Side-chain recognition in a minibinder against an Adineta MD-2-related protein

The target, an MD-2-related lipid-recognition domain-containing protein from Adineta, is represented by this sequence: MFAWFIVSLLFCSANFVWSATPYKDCGSTLATVQAFEVTDCAAAPCKFIKGHTYAMNLTFQAKEASKSATVSLHGIIGGIPVPFPIPDSNACNLGVKCPVAQSDVNVGSFAVPVLQSYPSLSLYVKIEVVADDQKQNYVCLQFPATIIAG

The starting binder is a helical miniprotein of 92 residues: MDYERIGEIFMKLIQKSKNPDIADFFGEIIAGIADENGEYSLEDNPEFLSLSDKSFARGEKAVENLLDDEEEKELALAMIRRMKKKLEKLRQ

Here is the predicted structure of the unmutated complex.
Amino acid sequence: MFAWFIVSLLFCSANFVWSATPYKDCGSTLATVQAFEVTDCAAAPCKFIKGHTYAMNLTFQAKEASKSATVSLHGIIGGIPVPFPIPDSNACNLGVKCPVAQSDVNVGSFAVPVLQSYPSLSLYVKIEVVADDQKQNYVCLQFPATIIAG
Amino acid sequence: MDYERIGEIFMKLIQKSKNPDIADFFGEIIAGIADENGEYSLEDNPEFLSLSDKSFARGEKAVENLLDDEEEKELALAMIRRMKKKLEKLRQ
């Protein structure tokens, strides 16, 4: 009796592991993305309240080396990439160990301030972590978001 | 049409604008251009259809006041006027 109960519990426990923030991969050619999380966002679309700052965390395992990496953030409005500046785009200052070695696993963390001046609209957020050639991506991911008044 | 440059100019306008209604106007212009491109549906952002002549006048004035570079002003104003024509056609 107890053995059957234990097996069922183990199977149910495996069902509680899920990605923190849903996303689509848009071209993470230089790495395997292992995890992604946006503060207060466990389901799409992420709700971004004006005047708040949100943390974004991503984990990737590099397939290739690079001296450095740059975080790039865009809001995609109907295919129009609108750049959203962040306070520091140097991934080496954001938890990524530079130089990046092949097979390294890095956890990058950066703050995204949502300014009061931002429009209230729905968009896709695109996050790129670009290698030192400024062409190839360790990370490219997209997720839907809505900017709302507080 | 250089959508990347358009995105850069209109983000600059949004960031420089301290009035949220004017910032929203610039976002709606981007939505109108995206709909024209066929990669965005105004059904997802219907606020473009509610823009007024006053909104366009305030937006054009804001471009003149917020940008220093004359070529950036010309491109932004051209896009705003193109979207005004788009809205007028949609209302016919």

The site is largely nonpolar. The target's strands contribute I77, I80, P81, V82, P83 and L121, and its loops supply K50, G78, G79, F84, P85 and L115 through S120. All structures here are computed, and every effect on binding is a judgment from those models rather than a measurement.

The binder's first helix initially sets Y3 against the target's I80, E8 against P83, I14 against Y118 and Q15 against P85, while M11 spans V82, P83, F84 and Y118. From the second helix, I30 meets the target's I77 and V82, I33 meets I80, and A34 meets G78, as does the loop residue E39. Each mutant is built on the current lead, at first the starting design, and compared with it.

In the E8→R mutant, predicted recognition of the target is about equal to that of the current lead, which stays. Both side chains rest on the target's P83. Tolerance of the charge reversal suggests that this contact uses the methylene groups that glutamate and arginine share.

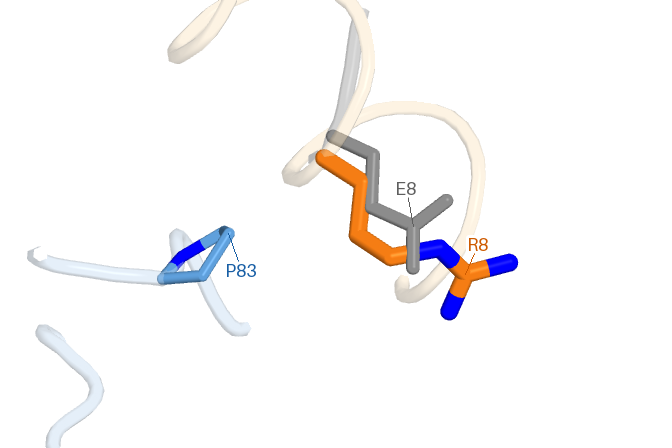
E8→R beside the target's P83, with the old side chain gray, the new one orange and target residues blue. Each close-up shows one of several predicted models, with close polar atoms joined by dashes; the text follows the consensus of the predictions, so the two can differ.

N37→M renders the binder less potent in predicted binding and is not kept. The asparagine, in the second helix, only grazes the target's G78. With methionine the model finds no reliable binding arrangement, so the cause of the loss cannot be read from contacts.

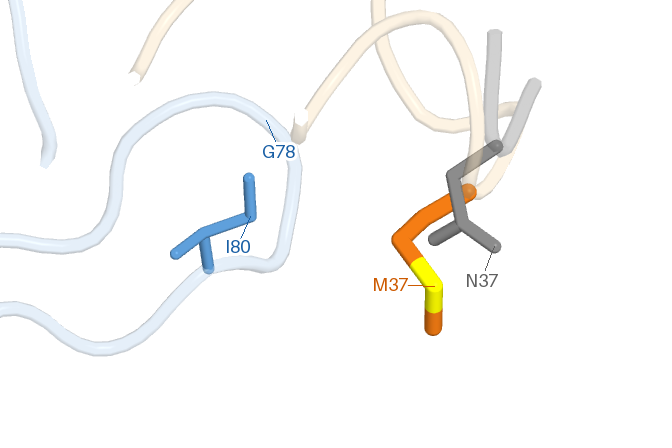
N37→M near the target's G78 and I80, with the mutant laid onto the earlier design's pose.

For the D24→S mutant, we would expect stronger binding, and it becomes the current lead. The aspartate in the second helix brushes the target's K50 and Y118, whereas serine brushes S117. Neither contact is substantial. A small neutral group may be easier to accommodate here than a carboxylate, which is costly to strip of water.

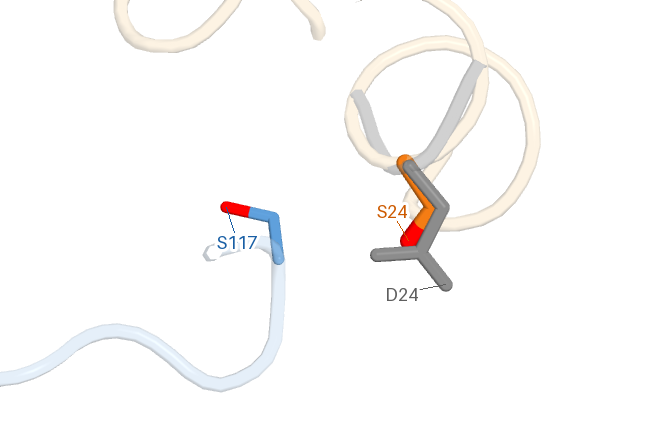
D24→S near the target's S117, with the old binder laid onto the new pose.

Carrying M11→V, the binder is impaired in predicted binding, so methionine stays. In the current lead it reaches the target's V82, P83, F84, P85 and Y118, but valine retains only F84 and P85. The binder's I30 also trades V82 for P119. The short, branched side chain probably cannot cover enough of this nonpolar patch.

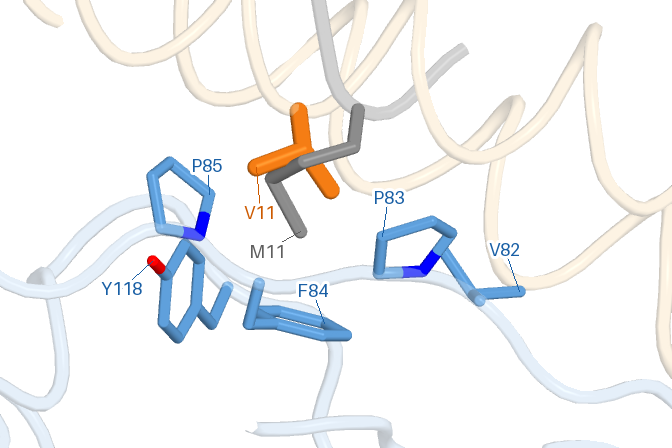
M11→V with the target's V82, P83, F84, P85 and Y118.

The A31→F mutant is dropped, as it is predicted to bind far worse. The alanine in the second helix lies just within reach of the target's L121, and the mutant yields no dependable pose. One plausible reading is that a gap suited to a methyl group cannot take a phenyl ring.

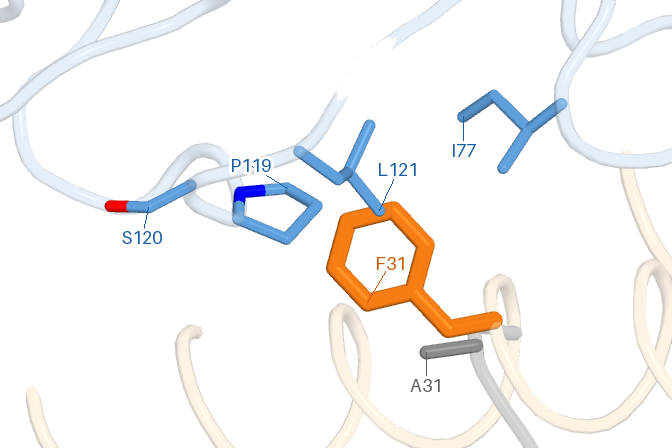
A31→F near the target's I77, P119, S120 and L121, with the mutant laid onto the earlier design's pose.

In the R5→K/S17→A mutant, computed recognition improves, and both mutations enter the current lead. Position 5 is in the first helix and position 17 in the following loop, and neither holds a consistent target contact before or after. Contacts therefore do not explain the gain, nor can it be assigned to either mutation alone.

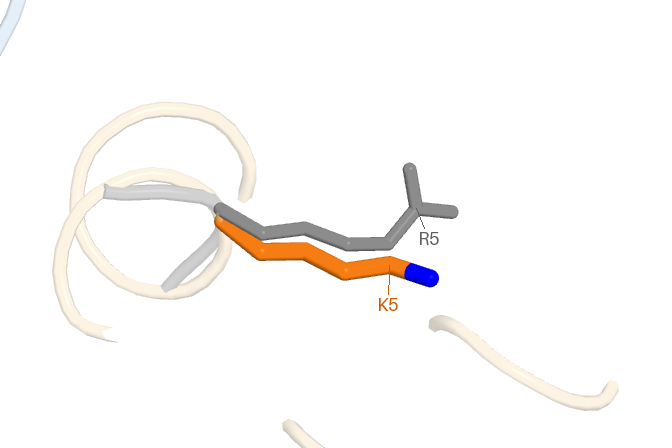
R5→K, with no target residue close enough to be drawn.

I33→P/A34→L makes the binder much less potent in predicted binding, and the pair is discarded. I33 sits against the target's I80, which proline scarcely reaches, while leucine at 34 meets G78 where alanine met I77. Proline lacks the amide hydrogen that a helix uses for hydrogen bonding, and leucine adds bulk. Either could be harmful, but this mutant does not separate them.

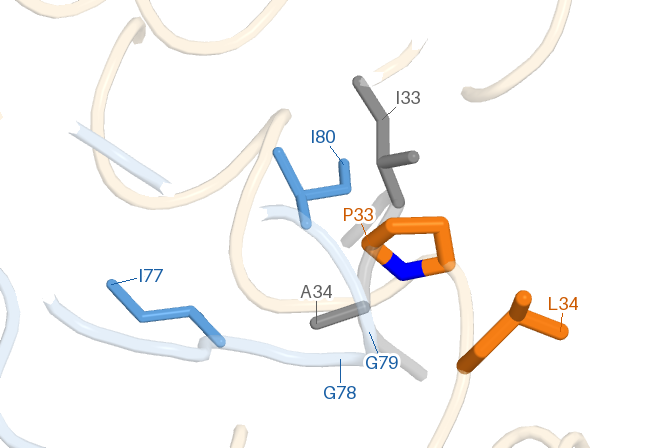
I33→P/A34→L with the target's I77, G78, G79 and I80.

For G7→L, we would expect weaker binding than the current lead's, and glycine is retained. In the first helix, it skims the target's I80 through P83. Leucine presses against I77, I80 and V82, and the binder shifts. Its E4 moves from P81 to I80, Y3 loses I80, and E8 loses P83, while S24 gains a hydrogen bond to the Q116 backbone and E28 a salt bridge with K50. The new contacts evidently do not compensate, which suggests that glycine is useful for letting the helix lie close to the strand.

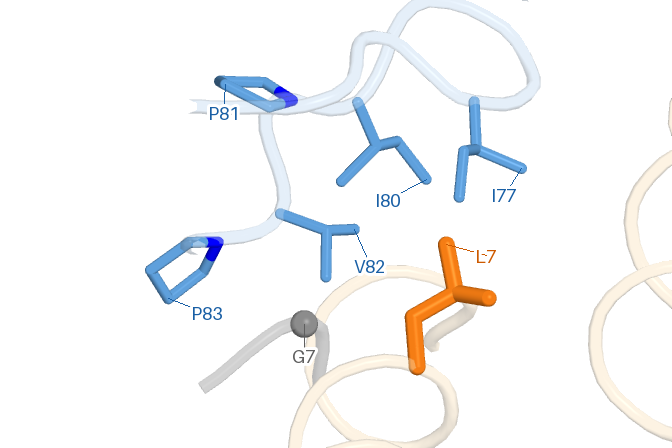
G7→L with the target's I77, I80, P81, V82 and P83.

With E4→N, the binder is essentially unchanged in predicted binding, and the current lead stands. Glutamate in the first helix leans on the target's P81, which the shorter asparagine only just reaches. Neither the full contact nor the negative charge appears essential.

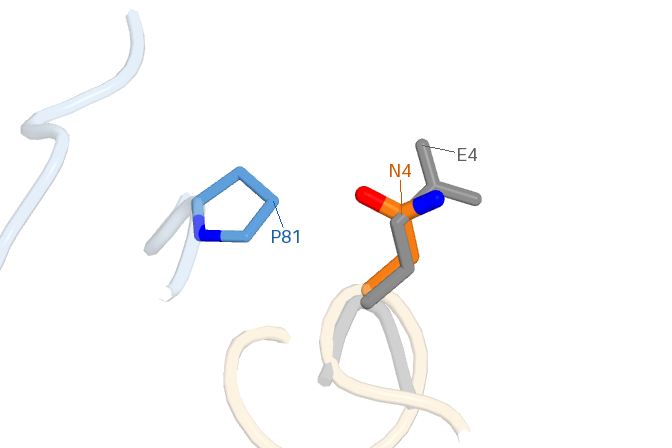
E4→N beside the target's P81.

The I29→M mutant is predicted to bind far better and becomes the current lead. Neither residue at this second-helix position makes a persistent target contact. Elsewhere, the binder's I30 gains the target's P119, and E39 gains a hydrogen bond to the G78 backbone, while M11 loses P83 and both I30 and A34 lose I77. The effect seems indirect: a flexible, unbranched side chain may let the helices settle differently on the site.

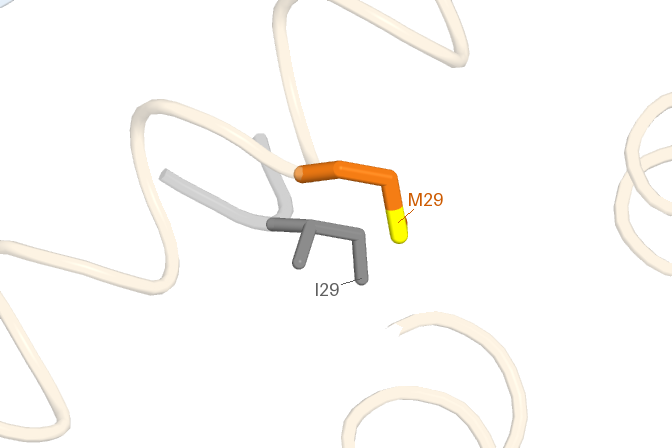
I29→M, with no target residue close enough to be drawn.

In the Y3→M mutant, modelled recognition matches that of the current lead, so tyrosine remains. Both residues lie against the target's I80, implying that nonpolar bulk suffices without a ring or hydroxyl.

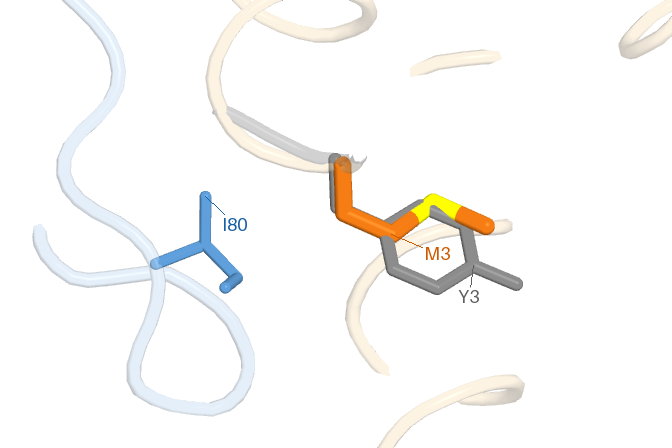
Y3→M beside the target's I80.

M11→F leaves the binder far less potent in predicted binding and is set aside. Phenylalanine keeps methionine's contacts with the target's F84, P85 and Y118 and adds I77 and V82. However, the binder's Q15 loses P85, and the hydrogen bonds from E39 to the G78 backbone and from E47 to S120 disappear. The rigid ring may gain its local contacts by disturbing the wider fit.

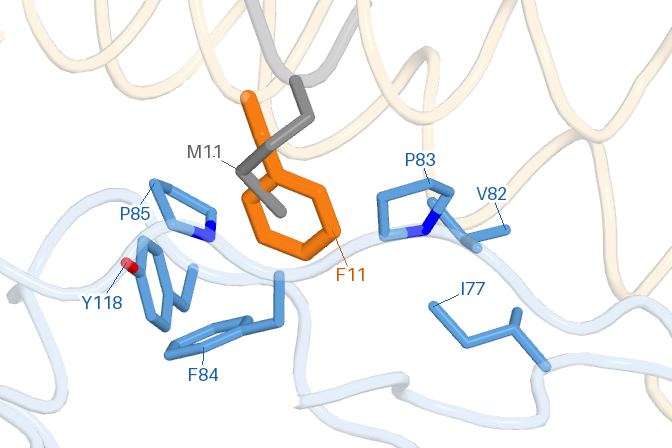
M11→F with the target's I77, V82, P83, F84, P85 and Y118.

For E47→A, we would expect binding on par with the current lead's, and the mutation is not adopted. The glutamate in the third helix forms a salt bridge with the target's K50 and a hydrogen bond to S120, and alanine keeps no lasting contact. Such polar pairs can contribute little net stability because water competes for both partners, which may be the case here.

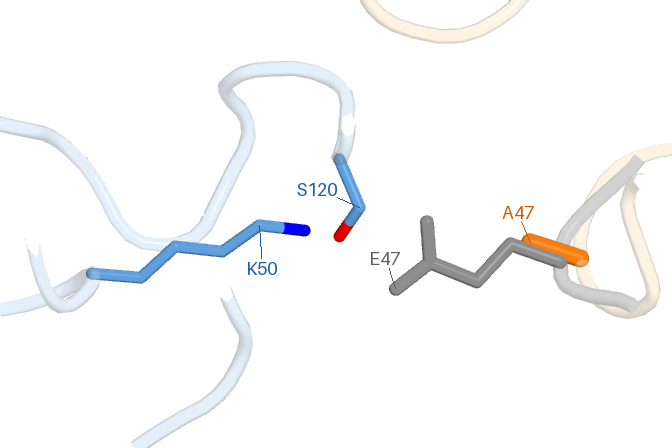
E47→A with the target's K50 and S120.

Bearing Y40→F, the binder is effectively unchanged in computed binding, and the current lead again stays. This loop tyrosine lightly touches the target's S120, whereas phenylalanine settles against L121. The hydroxyl seems dispensable, and the new nonpolar contact brings no evident advantage.

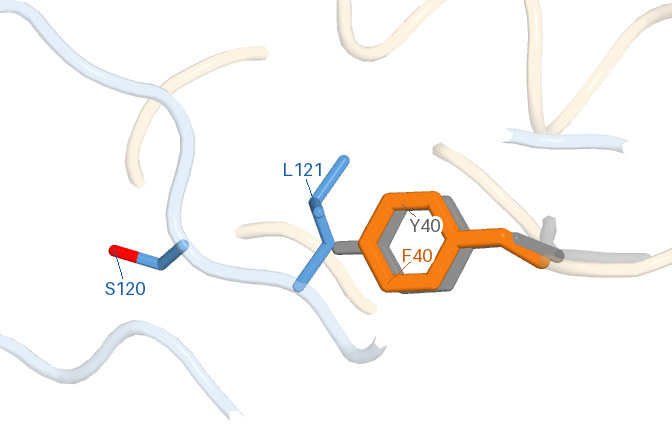
Y40→F with the target's S120 and L121.

The M11→N mutant is dropped, with a large predicted loss of binding. Asparagine keeps the target's F84 and hydrogen-bonds to the P83 backbone, but gives up P85 and Y118. The binder's N37 gains I80 while losing its hydrogen bond to the G78 backbone, and E47 loses its bond to S120. A short polar amide is probably a poor substitute on this nonpolar patch. Together with valine and phenylalanine, it suggests that position 11 needs length, flexibility and hydrophobicity at once.

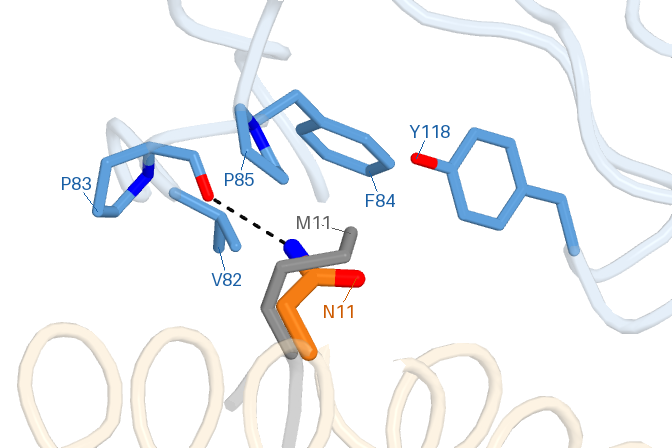
M11→N with the target's V82, P83, F84, P85 and Y118.

The best design overall carries R5→K/S17→A/D24→S/I29→M. It has a confidently modelled interface and is predicted to bind far better than the starting design: MDYEKIGEIFMKLIQKAKNPDIASFFGEMIAGIADENGEYSLEDNPEFLSLSDKSFARGEKAVENLLDDEEEKELALAMIRRMKKKLEKLRQ

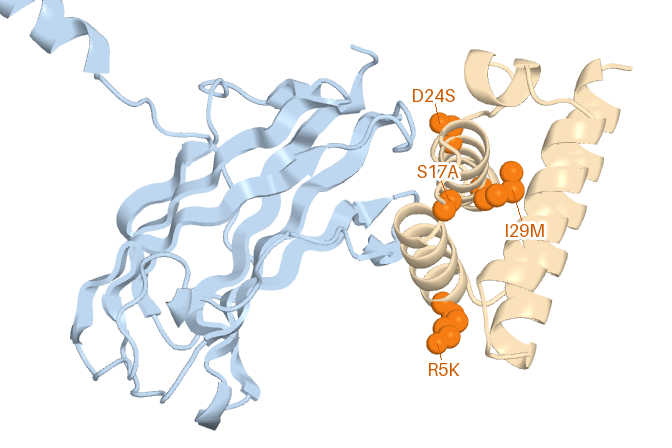
The whole final complex, with the target pale blue, the binder pale orange and side chains that differ from the start shown as orange spheres.

The predictions favor a binder that lays nonpolar side chains closely over this site. Methionine is the best residue tried at position 11, covering the target's F84, P85 and Y118, flanked by the binder's I14 on Y118 and Q15 on P85. The binder's I30 covers V82 and P119, and I33 and Y3 cover I80, though positions 14, 15 and 30 are untested. N37 and E39 hydrogen-bond to the target's G78 backbone. Positions 3, 4, 8, 40 and 47 tolerate the substitutions tried, with little predicted gain or loss.

The models also favor small residues at binder positions 7 and 31, serine over aspartate at 24, methionine over isoleucine at 29, and K5 together with A17, so improvements can come from residues with little or no target contact. They disfavor added bulk at 7 and 31, methionine at 37, proline at 33 combined with leucine at 34, and a short, aromatic or polar replacement at 11, even one that makes new contacts of its own.